Client: My target is a tetratricopeptide repeat-containing protein from Salinibacillus kushneri, with this sequence: MYALSFLGTFCLSLGQLDESISNYSRVIKLAEETNMLDIKASSLMGKGKVLFKKELYNESLLLTQESYEIFLSIGSDDYHLLLHNIASIKMKIGDIRESLKFFNKCLEYYEKHDMYFNKASLQVMNYTKN

The starting minibinder is: MKTAEDLLEEIIEEIDASGDETEDMRQIRAIAAALLSDDREYGRVPAALSVRLGIKVKETAERRPNPTTARLVELASDFQSLLAFGN

Here is the predicted structure of the unmutated complex.
Amino acid sequence: MYALSFLGTFCLSLGQLDESISNYSRVIKLAEETNMLDIKASSLMGKGKVLFKKELYNESLLLTQESYEIFLSIGSDDYHLLLHNIASIKMKIGDIRESLKFFNKCLEYYEKHDMYFNKASLQVMNYTKN
Amino acid sequence: MKTAEDLLEEIIEEIDASGDETEDMRQIRAIAAALLSDDREYGRVPAALSVRLGIKVKETAERRPNPTTARLVELASDFQSLLAFGN
């Protein structure tokens, strides 16, 4: 399962979008069969990113929202990773009012936790004060 | 394609070229300049301030829809997409 998750991320870094989707889809199926909701949510988020790069915005939004709901349901703090993604997808599809709602949710989280976007990885990281 | 630095520079350039010196434009420019400074000095940008850029641009464009604010929305959207998903 972790090997397929790695291959999904690795294929995405190489621009092999269809292979990345295939690998994430297999992880999602295995995570469902084994009831590993945290892995399912992470893989849905990854697949959602690949669909966004393919400009399949509505499909991306559906998976990204499912990932968000799973993280909330299991009490994972990782739900915050999906807030900015949802806002960005909604902005792209022209749902500006909903995009602003999710950006405001992001802002509440980011100000509380002193978060940063890393230039090299373009990933949200928690830089705790000391 | 475009980096976070490129997009922030384009936002500043668009405002400067417009000649629009309203408080909304000054605030957008100030936020973009602060993000650009952090990106150049530390290789990272504060997540909250990055989101505030997007919020401020969209609110400004809703109040005053014109070619300049429409362009700023496009640049801000590209910046948010880059932060979320990469190039």
């Amino acid at each position: 399962m972790y090997a397929l998750s790695f291959l999904g991320t690795f294929c995405l870094s190489l621009g092999q979008l269809d292979e990345s989707i295939s690998n994430y889809s297999r992880v999602i199926k295995l995570a469902e069969e084994t009831n590993m909701l945290d892995i399912k949510a992470s893989s849905l988020m990854g697949k959602g990113k690949v669909l966004f790069k393919k400009e399949l915005y509505n499909e991306s939004l559906l998976l990204t929202q499912e990932s968000y709901e799973i993280f909330l349901s299991i009490g994972s703090d990782d739900y915050h990773l999906l807030l900015h993604n949802i806002a960005s997808i909604k902005m792209k599809i022209g749902d500006i009012r909903e995009s602003l709602k999710f950006f405001n949710k992001c802002l509440e989280y980011y100000e509380k936790h002193d978060m940063y976007f890393n230039k090299a990885s373009l990933q949200v990281m928690n830089y705790t004060k000391n | 394609m475009k980096t976070a630095e490129d997009l922030l520079e384009e936002i500043i350039e668009e405002i400067d070229a417009s000649g629009d010196e309203t408080e909304d434009m000054r605030q957008i420019r100030a936020i973009a300049a602060a993000l650009l400074s952090d990106d150049r000095e530390y290789g990272r940008v504060p997540a909250a301030l990055s989101v505030r850029l997007g919020i401020k641009v969209k609110e400004t464009a809703e109040r005053r829809p014109n070619p300049t604010t429409a362009r700023l929305v496009e640049l801000a959207s590209d910046f948010q997409s880059l932060l979320a998903f990469g190039n």

How does it sit?

Consultant: The binder's third helix lies across target Leu100, Phe103, Leu107 and Tyr110, and its fourth reaches target Phe52 and Met91. Binder Gly43, Val45 and Ala47 form backbone hydrogen bonds along the target's short strand, from Met115 to Lys119. All structures and binding effects here are computed, with none tested experimentally.

Client: With this design as the reference, does Arg44→Tyr + Phe85→Gln weaken binding?

Consultant: Yes, sharply, in the prediction. Binder Arg44 rests on target Tyr116, and Phe85 sits among target Lys49, Phe52, Asn85 and Ile89. The variant has no reliable pose, perhaps because polar glutamine cannot replace that ring.

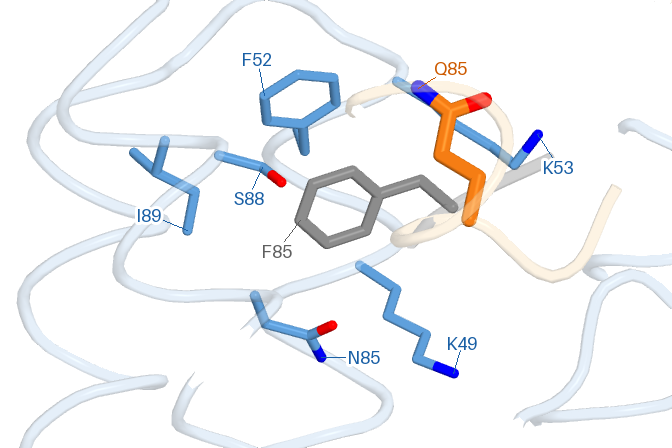
Phe85→Gln overlaid on the reference pose near target Phe52 and Ile89, with the old side chain gray, the new orange and target residues blue. In every panel, a dashed line is a polar contact in that particular model; only those that persist from model to model count as bonds in the text.

Client: True or false: Asp39→Ala + Ala47→Ser strengthens binding.

Consultant: False; predicted binding gets weaker. Ala39 loses the salt bridge to target Lys119. Ser47 keeps target Tyr110 but leaves Met115, Tyr116 and Phe117, and the binder shifts, breaking its strand pairing.

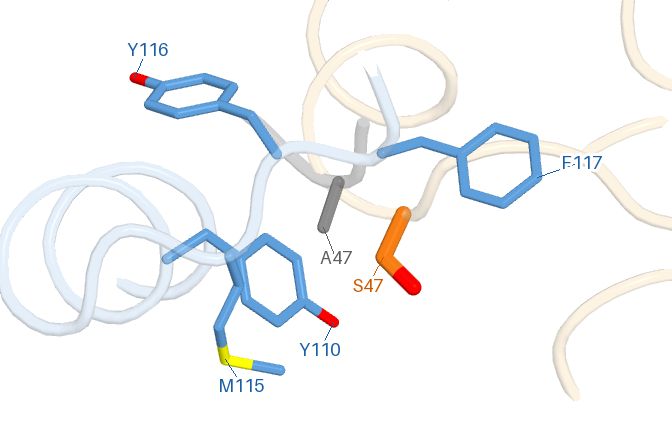
Ala47→Ser beside target Tyr110, Met115, Tyr116 and Phe117.

Client: Imagine the reference with only Val51→Glu + Leu82→Met. How would affinity compare?

Consultant: Much lower, as modeled, with no dependable pose. Val51 lies against target Phe103 and Tyr110, and Leu82 against Leu122. Burying a charge between aromatic rings is the likelier problem.

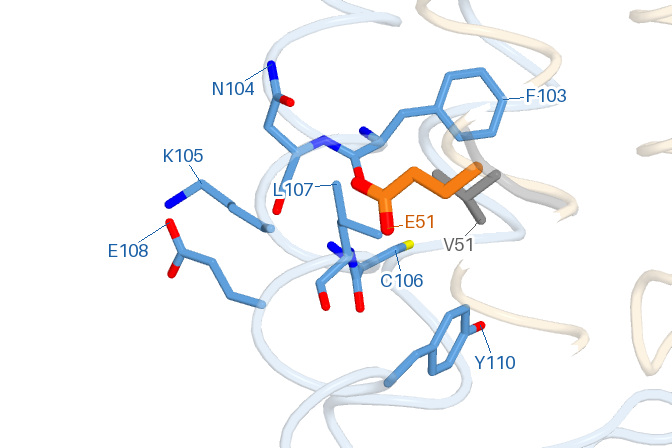
Val51→Glu overlaid on the reference pose near target Phe103 and Tyr110.

Client: Is binding impaired by Arg52→Met + Ala76→Glu?

Consultant: Yes, predicted binding is badly impaired. Arg52 contacts target Leu107 and forms a salt bridge with Glu111; uncharged Met52 meets Val124 instead, in a shifted pose. Glu76 presses on target Met91, which alanine only grazes. Either edit could be responsible.

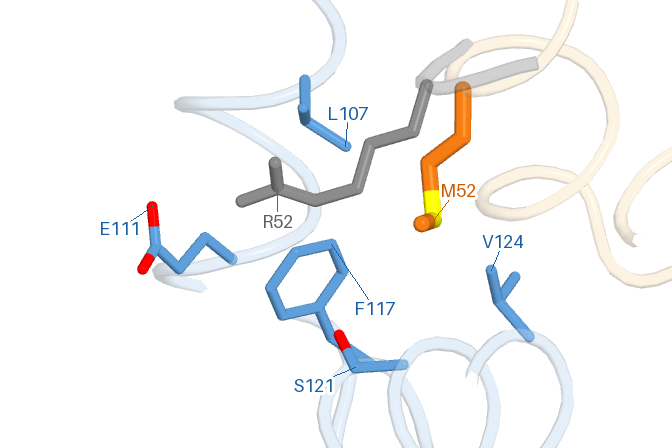
Arg52→Met with target Leu107, Glu111 and Val124.

Client: Does Gln80→Lys + Phe85→Leu weaken binding?

Consultant: Yes, greatly, by prediction, and no convincing pose emerges. Gln80 hydrogen-bonds to target His84 and touches Phe103. Lysine may suit that spot poorly, while leucine lacks Phe85's broad face.

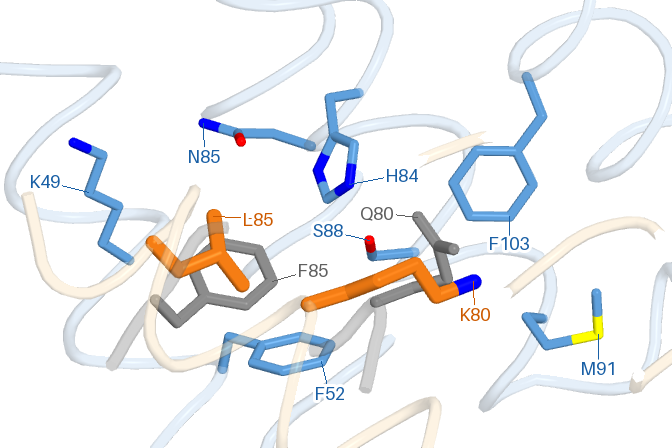
Gln80→Lys + Phe85→Leu near target Phe52, His84 and Phe103.

Client: True or false: Arg44→Ala + Phe85→Leu strengthens binding.

Consultant: False; modeled binding is far weaker, again without a trustworthy pose. Alanine shortens the side chain resting on target Tyr116, but the recurring loss of Phe85 looks more suspect.

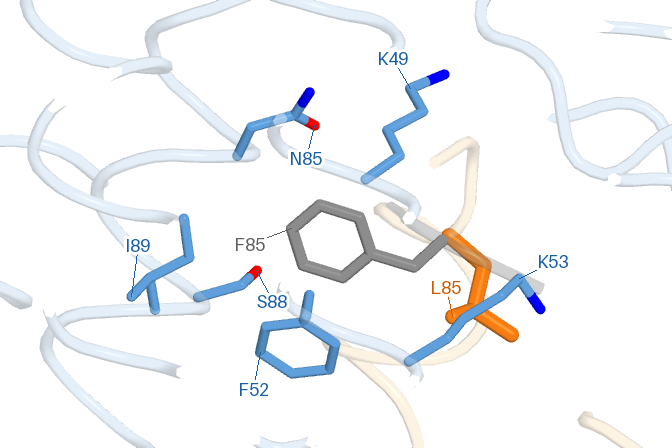
Phe85→Leu overlaid on the reference pose near target Lys49, Phe52 and Ile89.

Client: How would affinity compare with Val45→Trp + Leu82→Met?

Consultant: Lower than the reference, as computed. Val45 both packs against target Phe117 and bonds to its backbone. Neither new residue holds a lasting contact, and the binder slides toward target Tyr127. Tryptophan may be too bulky for the strand pairing.

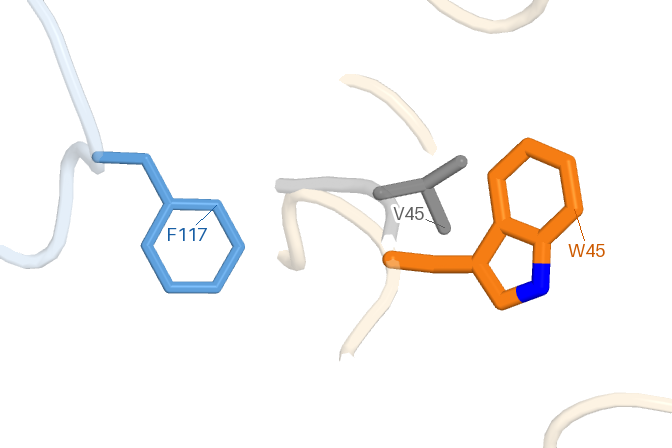
Val45→Trp near target Phe117, with the old binder overlaid on the new pose.

Client: Is binding impaired by Gly43→Asp + Phe85→Val?

Consultant: Yes, severely, the predictions say, leaving no credible pose. Gly43 bonds to target Lys119 through its backbone, which aspartate could in principle also do. Valine probably leaves much of Phe85's site empty.

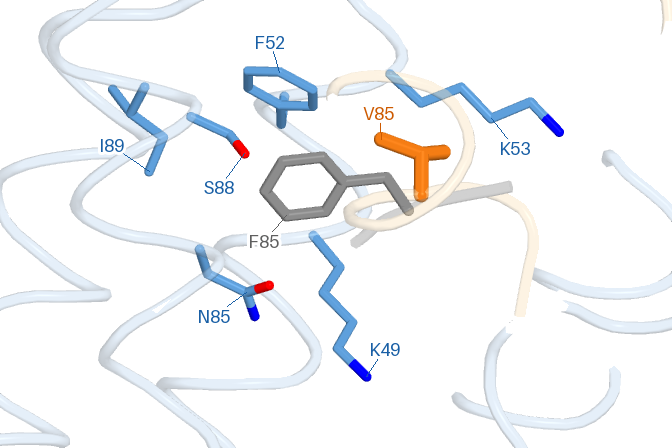
Phe85→Val near target Lys49, Phe52 and Ile89.

Client: Does Ala17→Ser + Gly54→Ala weaken binding?

Consultant: No, it is predicted to strengthen it. Position 17 stays off the interface. Gly54 has no stable contact, whereas Ala54 reaches target Met91 and Phe103. The added methyl plausibly fills a gap and steadies the helix, though binder Ala48 and Leu82 lose contacts. This becomes the reference.

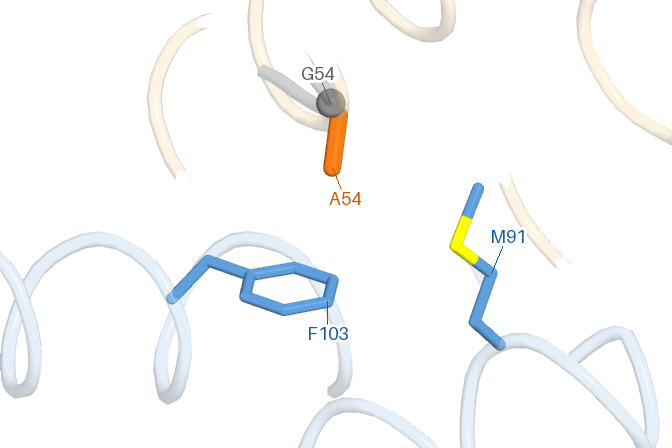
Gly54→Ala beside target Met91 and Phe103.

Client: True or false: Gln27→Ala + Lys58→Leu strengthens binding.

Consultant: True, predicted binding improves. Neither residue at 27 engages the target. Leu58 keeps lysine's contacts with target Met91, Ile96 and Leu100 and adds Phe103; removing a charge from this greasy patch probably helps. Binder Glu59 also meets target Leu100, and Glu62 forms a salt bridge with Arg97. Both edits join the reference.

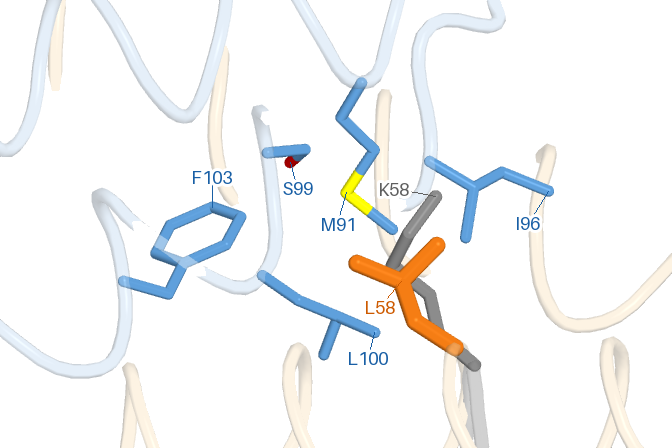
Lys58→Leu among target Met91, Ile96, Leu100 and Phe103.

Client: Imagine adding only Gly43→Val + Arg44→Phe. What happens to affinity?

Consultant: It stays comparable in the models. Val43 preserves the backbone bond to target Lys119. Phe44 extends from target Tyr116 to Asn118 and Met125, without evident net benefit, so the reference stands.

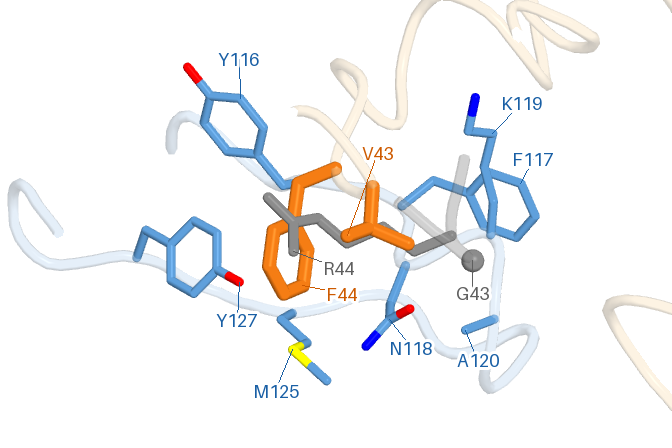
Gly43→Val + Arg44→Phe near target Tyr116, Lys119 and Met125, with the old binder overlaid on the new pose.

Client: Is binding impaired by Ser77→Tyr + Ala84→Glu?

Consultant: Yes, it is predicted to be. Tyr77 adds target Phe52 and Lys92 to serine's Met91 contact, and Glu84, replacing a loosely touching alanine, makes a backbone bond with target Asn118. But binder Asp78 loses its salt bridge to Lys92, Ser81 leaves Phe52 and Phe85 leaves Lys49. The larger residues may displace their neighbors.

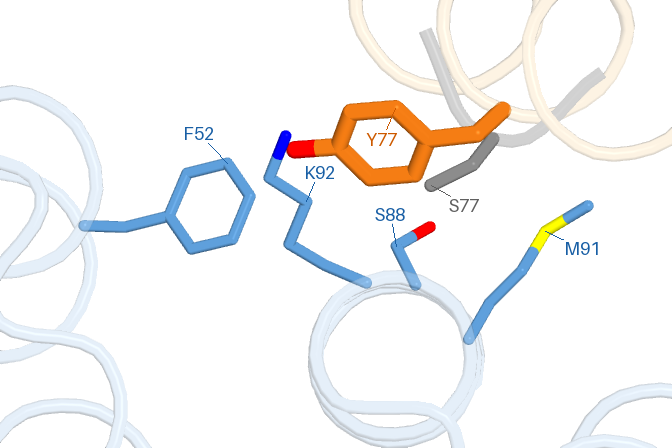
Ser77→Tyr beside target Phe52, Met91 and Lys92.

Client: Does Ala76→Phe + Phe85→Ile weaken binding?

Consultant: Yes, the computed drop is large. Phe76 leans more fully on target Met91, but Ile85 retains only Lys49 and Phe52, and the shifted binder loses strand bonds. This again points to Phe85, although enlarging Ala76 may also cost something.

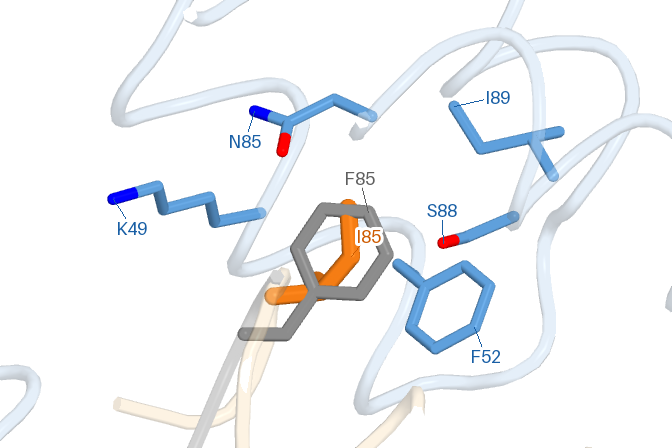
Phe85→Ile near target Lys49, Phe52, Asn85 and Ile89.

Client: True or false: Ile55→Val + Glu62→Asp strengthens binding.

Consultant: False; predicted binding is essentially unchanged. Val55 keeps target Leu100 and Phe103 but drops Asn104 and Leu107, and Asp62 loses the Arg97 salt bridge. The pose shifts, trading strand bonds for contacts with target Val124 and Thr128, which may compensate. The reference stays.

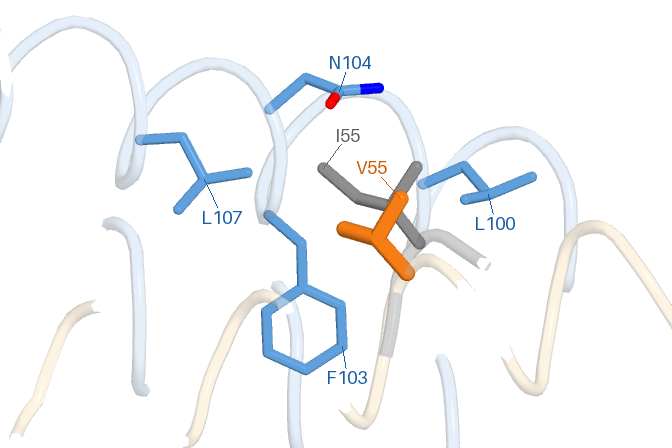
Ile55→Val with target Leu100, Phe103, Asn104 and Leu107.

Client: How would a version with Val45→Phe + Leu58→His compare?

Consultant: Its expected affinity is lower. Phe45 loses valine's hold on target Phe117, the more polar His58 loses Phe103, and the pose moves. As with tryptophan, a ring at 45 seems to fit poorly.

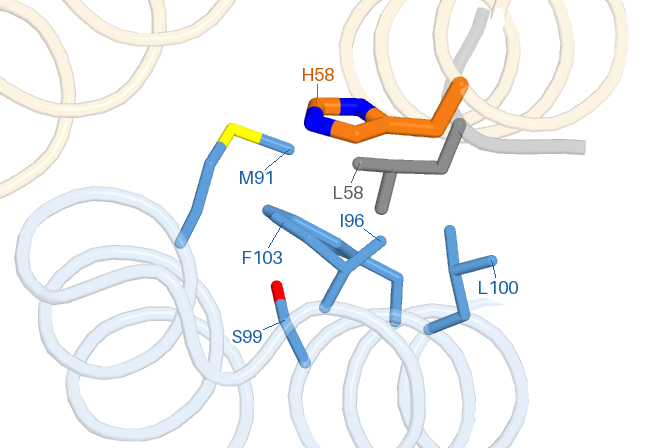
Leu58→His among target Met91, Ile96, Leu100 and Phe103.

Client: Is binding impaired by Arg44→Ile + Val45→Ile?

Consultant: No, it is preserved in the prediction. Ile44 still touches target Tyr116, and Ile45 keeps the backbone bond to Phe117, though not the packing. Beta-branched residues generally suit strands. Neither edit is carried forward.

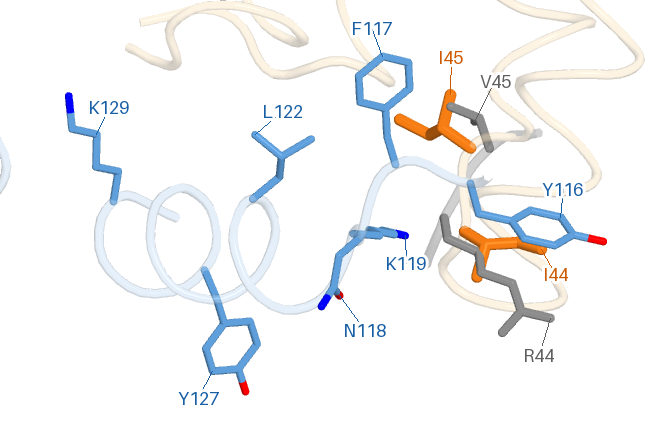
Arg44→Ile + Val45→Ile beside target Tyr116 and Phe117.

Client: Does Ile55→Pro + Ser77→Ala weaken binding?

Consultant: Yes, as modeled. Ala77 still meets target Met91, but Pro55 keeps only Phe103 of isoleucine's partners, and strand bonds are lost. Since valine is tolerated at 55, proline's disruption of the helix is a plausible cause.

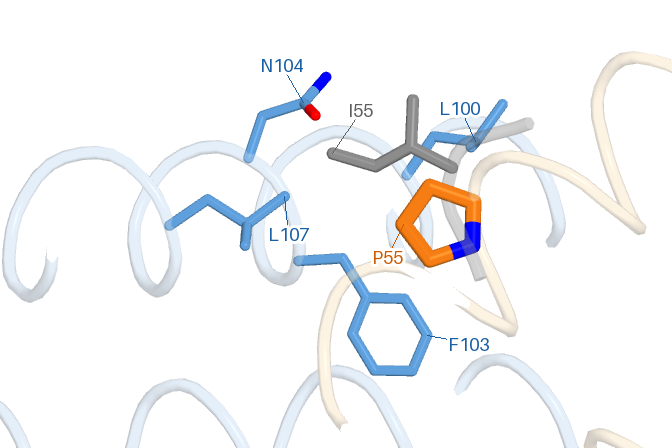
Ile55→Pro with target Leu100, Phe103, Asn104 and Leu107.

Client: True or false: Ala30→Val + Val73→Ala strengthens binding.

Consultant: False; computed binding is about the same. Val30 reaches target Val124, where alanine has no steady contact, and position 73 only brushes target Met91 either way. Both seem peripheral, and the reference holds.

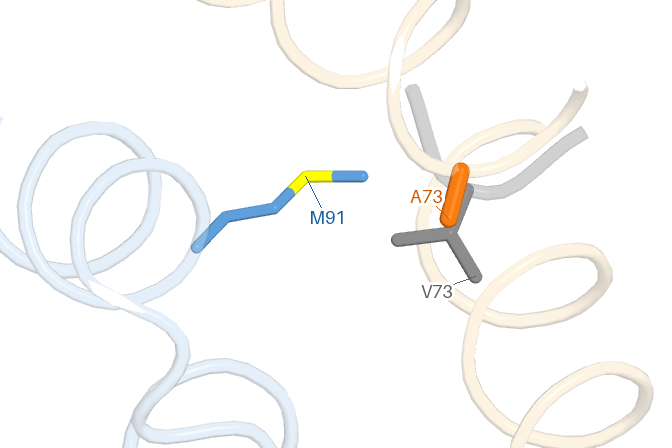
Val73→Ala near target Met91.

Client: Which design is best overall?

Consultant: The one carrying Ala17→Ser + Gln27→Ala + Gly54→Ala + Lys58→Leu, with a confidently modeled interface and much stronger predicted binding than the start: MKTAEDLLEEIIEEIDSSGDETEDMRAIRAIAAALLSDDREYGRVPAALSVRLAIKVLETAERRPNPTTARLVELASDFQSLLAFGN

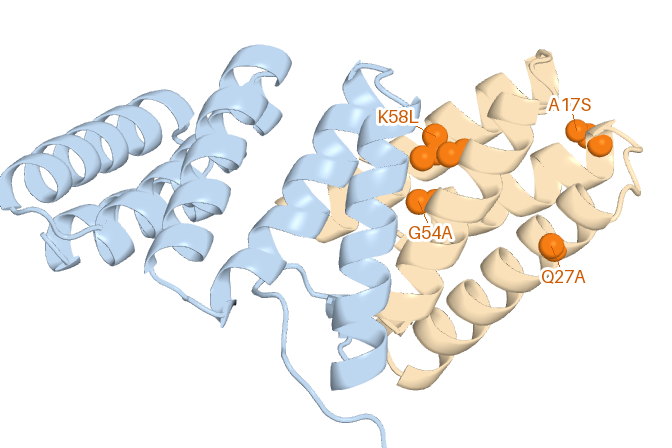
The whole final complex, target pale blue and binder pale orange, with side chains that differ from the start as orange spheres.

Client: What does this target want from a binder?

Consultant: The predictions favor a nonpolar helix face over the target's Met91, Ile96, Leu100, Phe103 and Tyr110: binder Val51, a small Ala54, isoleucine or valine at 55, and Leu58. They favor Phe85 against target Phe52, since every replacement accompanies a large loss. Valine or isoleucine at 45 suits pairing with target Phe117, with alanine at 47, while 43 and 44 allow some variety. Around the edges, the favored design keeps Gln80 by target His84 and pairs binder Arg52 with target Glu111 and Asp78 with Lys92.

The models argue against charge at 51 or 58, rings at 45, proline at 55 and extra bulk at 76 or 77. Every step pairs two edits, so these individual preferences remain inferences.